# Nanobody design against a DUF427 domain-containing protein

Target, a DUF427 domain-containing protein: MLDPRTFPRPPALQQIKKTILIKFPGPNGQTIASTDRAYWVLETYHPPTYYLPPASIKLNLTSTPRRTFCEWKGVANYFTFNTPSGEAVDSRAWTYNEPTPAFADIKGYVSFYADPRWECYVDGELVEPQPGDFYGGWMTSDIVRKSVKGAPGTRGW

Starting nanobody, numbered sequentially: EVQLLESGGGEVQPGGSLRLSCAASGFTFSSYPMSWYRQAPGKQREWVSTILKSGYTYYAESVKGRFTISRDNAKNTLYLQMSSLRAEDTAVYYCARFDGGYFDLDDPRYIVWGQGTLVTVKP

Folding the sequences together gives this model.
Amino acid sequence: MLDPRTFPRPPALQQIKKTILIKFPGPNGQTIASTDRAYWVLETYHPPTYYLPPASIKLNLTSTPRRTFCEWKGVANYFTFNTPSGEAVDSRAWTYNEPTPAFADIKGYVSFYADPRWECYVDGELVEPQPGDFYGGWMTSDIVRKSVKGAPGTRGW
Amino acid sequence: EVQLLESGGGEVQPGGSLRLSCAASGFTFSSYPMSWYRQAPGKQREWVSTILKSGYTYYAESVKGRFTISRDNAKNTLYLQMSSLRAEDTAVYYCARFDGGYFDLDDPRYIVWGQGTLVTVKP
């Protein structure tokens, strides 16, 4: 079991050997990304966030003007892309184009929220989104759920 | 009480330089990311630059290469060295304390603001 209460702050960056698959729904859904060369970021009270090599991304991602700030990783830039039905998806994938030195290995890597419009898999397990849609962490069955931020009253954790 | 007091604004010719300062009090300065924002007449306040606790820096594309953010934690002071100034840099410049964590840089709801200092670059 992975317990997010024990994850470090400042966050840890590690390359992992897990097989990551993101695809549109259904058995014949188009692949968004597939890799076994992802990194994950482990931070206190968050399930892991997964960062995928840009070469593994099978969609055309368009930059948006939206920017967010992480005191550890730097400025995140966000993307838009279209679903197969033509729906525009805004700001559900992000990257750090100029990460801080501790996170240099994920420069240009892409991370995705879990979302009902696509399926995220870790070693074949379907991912659930982090509660509250707060931080983009991916919930898997090996995560201690009570240690994860996003429910009411947990903002200050 | 948290206070942020900007100074160093003034009138300058195109191509000129200015150094802005922000004196901080009422909190542990070294524990917070600090930012500069600016607001031109008739425009929304926009992010200019951020310096992290570690000293690592970020810049808006419009100022990259011309502005340098720095901090002196011993003096509780944030700086913005501006060079190669252009008419479009005319604005009120604001010091901002950035509560740690995760923020939308273009949604400043959880930022503590200074009162601002006016920079005017002549046309």

All structures and effects on binding described here were computed predictions, plausible but never measured.

## CDR2 and CDR3 around target residues 66 to 71

The first mutant combined L52S in CDR2 with F103Y in CDR3, and predicted binding improved greatly. L52 had touched target F69 and E71, whereas serine touched only F69. Y103 kept the backbone hydrogen bond to F69 and also packed against it. Binder K53 and S54 gained backbone hydrogen bonds to E71, although K53 lost its salt bridge there and its contact with target W72. The smaller serine may have let CDR2 settle against E71, but neither substitution was tested alone. This mutant became the working design.

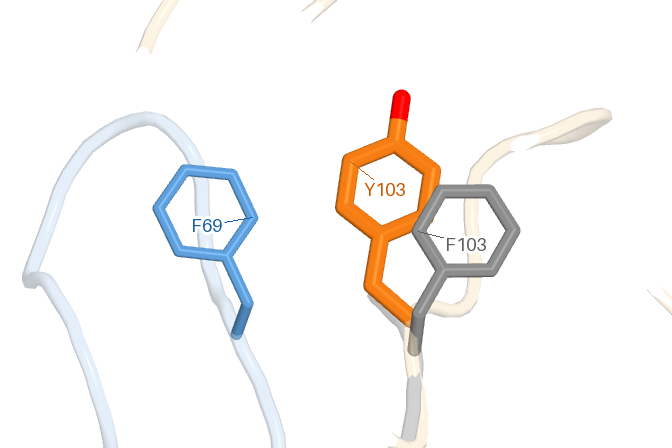
F103Y beside target F69, with the old side chain gray, the new one orange and the target blue. In every panel, a dashed line is a polar contact in that particular model; some don't hold up in repeat predictions, and the text doesn't count them.

Pairing S52R with Y102F sharply reduced predicted binding. S52 had rested on target F69, while Y102 in CDR3 had hydrogen-bonded to target R66 and touched T68 and F134. The mutant could not be placed reliably, so crowding by the long, charged arginine was only a possible explanation.

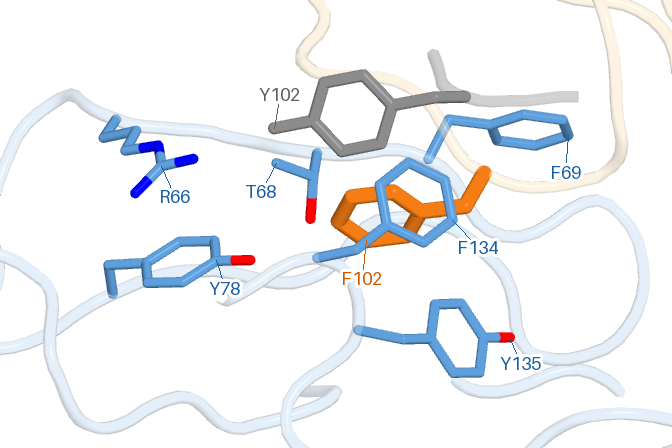
Y102F among target R66, T68, F134 and Y135.

D106P and Y110Q, both in CDR3, were expected to hurt badly. D106 had held target R67 through a salt bridge and a hydrogen bond to its backbone, and Y110 had lain against target R155. No dependable complex emerged. Proline could supply neither aspartate interaction and might also have distorted the loop.

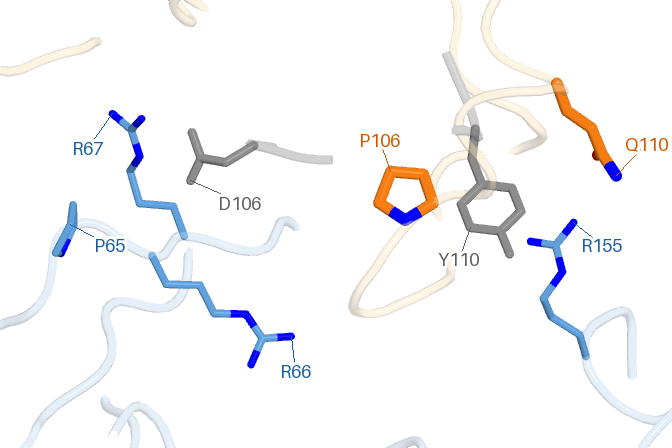
D106P and Y110Q laid onto the earlier design's pose, with target P65, R66, R67 and R155.

On its own, T50F in CDR2 caused a large drop in predicted binding. Threonine had been one of several binder residues surrounding target F69. The mutant's position was uncertain, but a phenyl ring probably needed more room than this enclosed site offered.

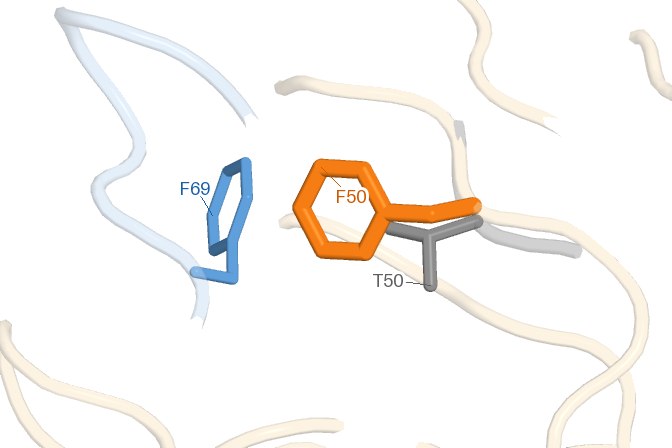
T50F next to target F69.

Predicted binding also fell steeply with P33M in CDR1 and D104Y in CDR3. P33 had touched target F69, while D104 had formed a salt bridge with target R66 and leaned on T68. With no trustworthy arrangement to inspect, the lost negative charge could not be separated from the added bulk at either position.

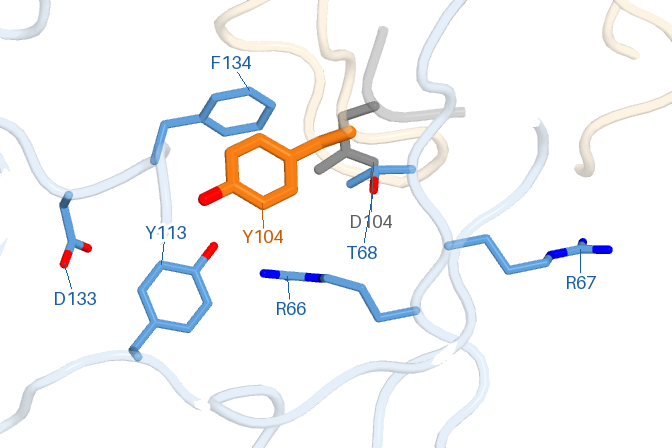
D104Y near target R66, R67, T68 and F134.

## CDR2 facing target E71, T100 and P101

Y56L was expected to hurt considerably. Tyrosine had spanned target T100 and P101, but leucine reached only T100. Binder S52 also left target F69, and K53 exchanged its backbone hydrogen bond and packing with target E71 for a salt bridge. Aromatic rings pack well against proline, and this one may have steadied the whole loop.

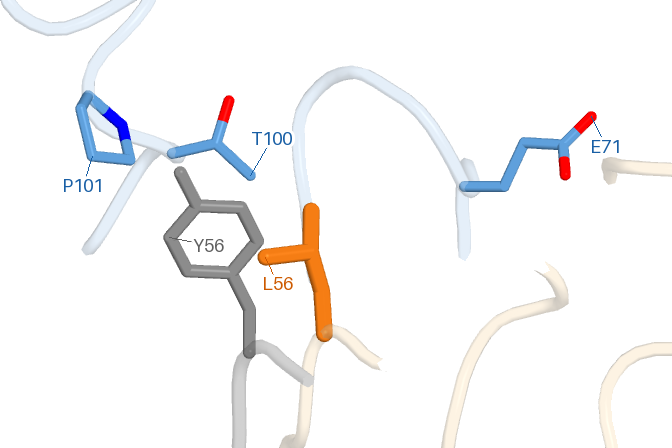
Y56L with target E71, T100 and P101.

The K53N mutant had reduced predicted binding. Lysine had lain along target E71 and made a backbone hydrogen bond to it, whereas asparagine made no lasting contact. Binder S54 lost its hydrogen bonds to E71 too, and S52 lost target F69, suggesting that the long side chain helped position its neighbors.

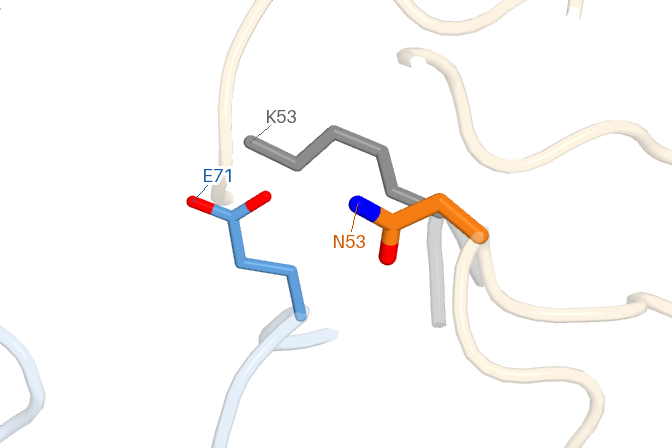
K53N beside target E71.

Together, S52R and S54Y greatly reduced predicted binding. The serines had sat close to the target, S52 against F69 and S54 hydrogen-bonded to E71. Two large replacements plausibly prevented that close approach, although the modelled complex was too uncertain to show it.

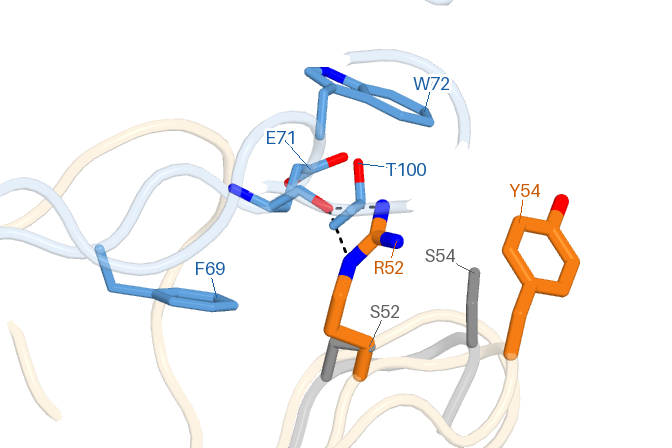
S52R and S54Y with target F69, E71, W72 and T100.

## CDR3 and the target's arginines

Y110K was expected to hurt. The tyrosine had packed against target R155, while lysine found no stable partner, and a hydrogen bond from binder S54 to target E71 disappeared. An aromatic ring can lie against arginine, whereas another positive charge would tend to be repelled.

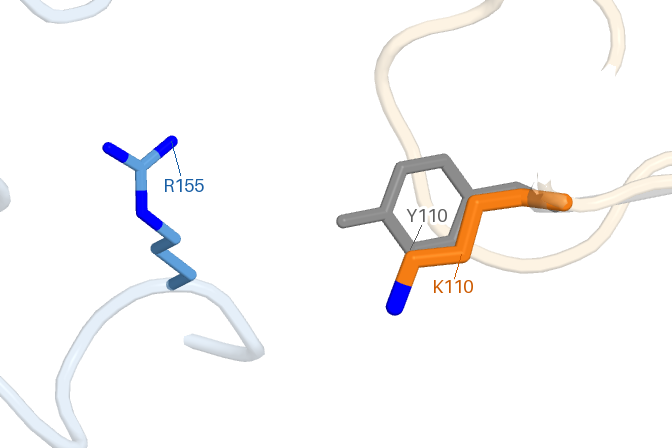
Y110K near target R155.

The neutral substitution Y110Q likewise reduced predicted binding. It lost the same contact with target R155 and the same hydrogen bond from binder S54. Removal of the ring therefore explained both mutants better than repulsion did. The milder loss here also suggested that D106P had added damage of its own in the earlier pair.

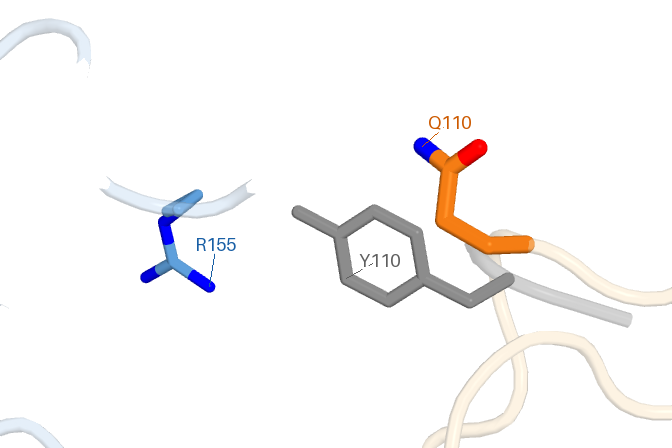
Y110Q near target R155.

Combining S52R with D106A lowered predicted binding drastically. Alanine removed the carboxylate that had engaged target R67, and arginine again replaced the small residue beside target F69. No credible binding geometry resulted. Every mutant containing S52R had fared very poorly, which cast suspicion on it without isolating it.

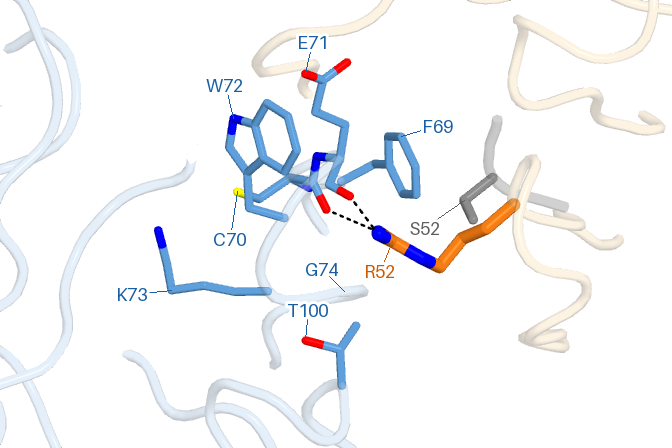
S52R among target F69, C70, E71, W72 and G74.

## CDR3 along target C70 to W72

G101L in CDR3 was expected to help. Glycine had made no persistent contact in the working design. Leucine packed against target E71 and W72 and restored a backbone hydrogen bond to E71 seen in the starting design. Binder Y102 gained contact with target C70 and gave up its hydrogen bond to R66. Covering the tryptophan with a hydrophobic side chain probably anchored the loop, and G101L joined the working design.

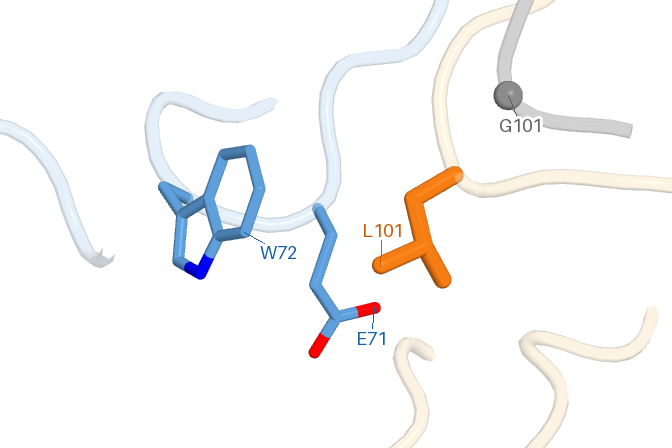
G101L with target E71 and W72, the old binder laid onto the new pose.

K53R with Y102F left predicted binding essentially unchanged. Arginine preserved lysine's contacts with target E71 and added a salt bridge. Phenylalanine lost the hydrogen bond to target E43 and the contact with W72 that Y102 now made, but kept C70 and Y135 and gained T68 and F134. Gains and losses may have balanced, and neither substitution was kept. Tolerance of Y102F here pointed further toward S52R as the problem in their earlier pairing.

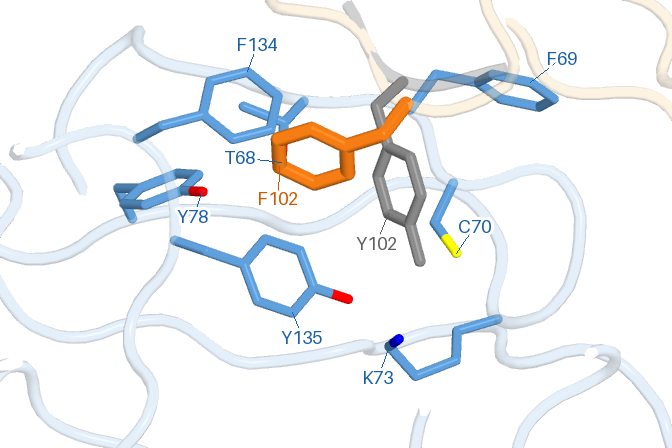
Y102F among target T68, C70, F134 and Y135.

D99N made no appreciable difference to predicted binding. Neither aspartate nor asparagine at this CDR3 position consistently reached the target, so the charge appeared dispensable. The working design retained D99.

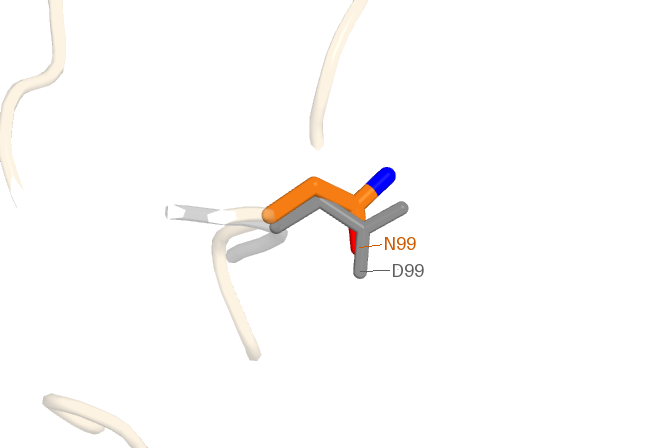
D99N, with no target residue close enough to be drawn.

## Packing around target F69 and P101

S52N with the reversion Y103F was expected neither to help nor to hurt. Asparagine kept target F69, touched E71 and hydrogen-bonded to its backbone, while binder S54 lost its bonds to E71, apparently an even exchange. F103 retained both the packing and the backbone hydrogen bond with F69, so the tyrosine hydroxyl seemed unnecessary. The pair was not carried forward.

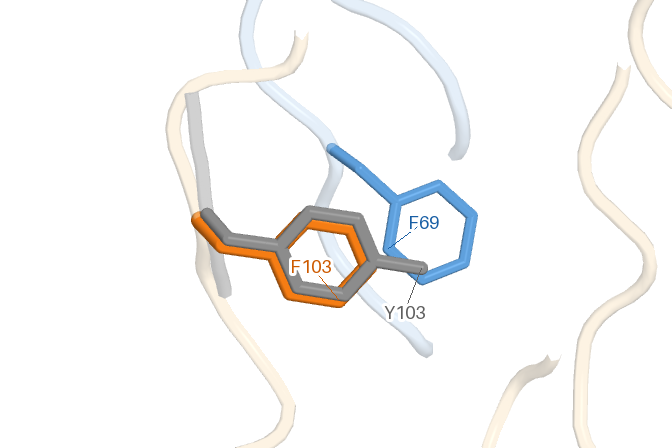
Y103F beside target F69.

Y56S in CDR2 reduced predicted binding and was set aside. Serine lost the tyrosine's contacts with target T100 and P101, again suggesting a need for the broad ring. It cost less than leucine had, perhaps because neighboring contacts survived, although the two mutants came from different working designs.

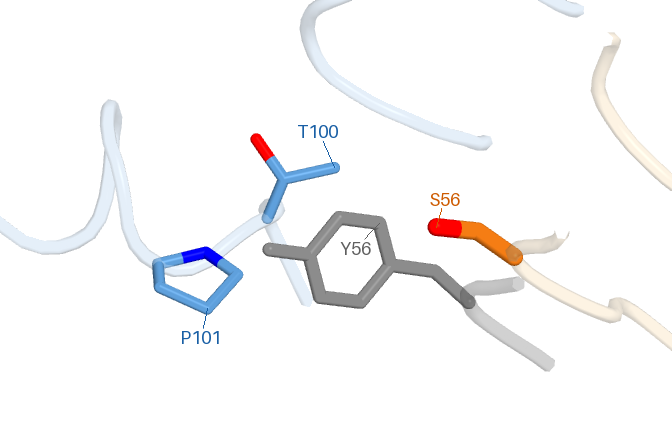
Y56S with target T100 and P101.

## The whole interface

The best design carried L52S, G101L and F103Y. Its predicted binding was much improved over the start, and its interface was modelled with confidence.

Best design: EVQLLESGGGEVQPGGSLRLSCAASGFTFSSYPMSWYRQAPGKQREWVSTISKSGYTYYAESVKGRFTISRDNAKNTLYLQMSSLRAEDTAVYYCARFDGLYYDLDDPRYIVWGQGTLVTVKP

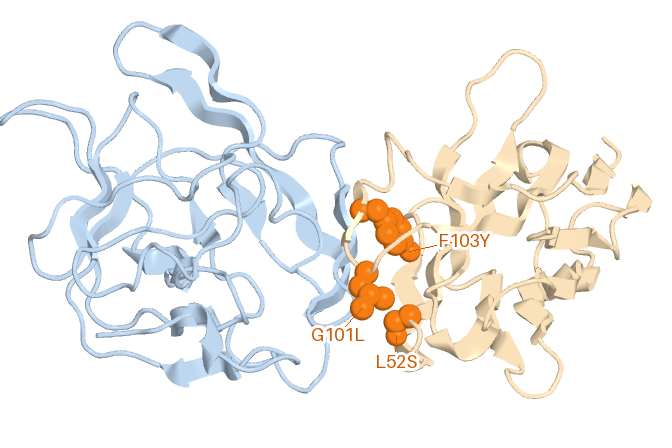
The whole final complex, with the target pale blue, the binder pale orange and the side chains that differ from the start as orange spheres.

The predictions favored a binder that surrounded target F69 with P33, T50, S52, Y58, Y103 and L105, while CDR3 positions 101, 103 and 105 paired backbone to backbone with target E71, F69 and R67. Leucine was preferred to glycine at binder position 101, beside target W72, and either tyrosine or phenylalanine appeared acceptable at 102 and 103. Acidic binder residues D104 and D106 complemented target R66 and R67, although they were changed only in double mutants. In the framework, the untested W47 touched target R67 and V75, and K64 paired with target E98.

In CDR2, the predictions favored compact polar residues at 50, 52 and 54, a long basic residue at 53 against target E71, and tyrosine at 56 over target T100 and P101. Tyrosine was also preferred at binder position 110, although its contact with target R155 was absent from the final interface. They argued against adding bulk beside target F69, removing the aromatic rings at binder positions 56 and 110 and, less directly, giving up the acidic side chains that faced the target's arginines.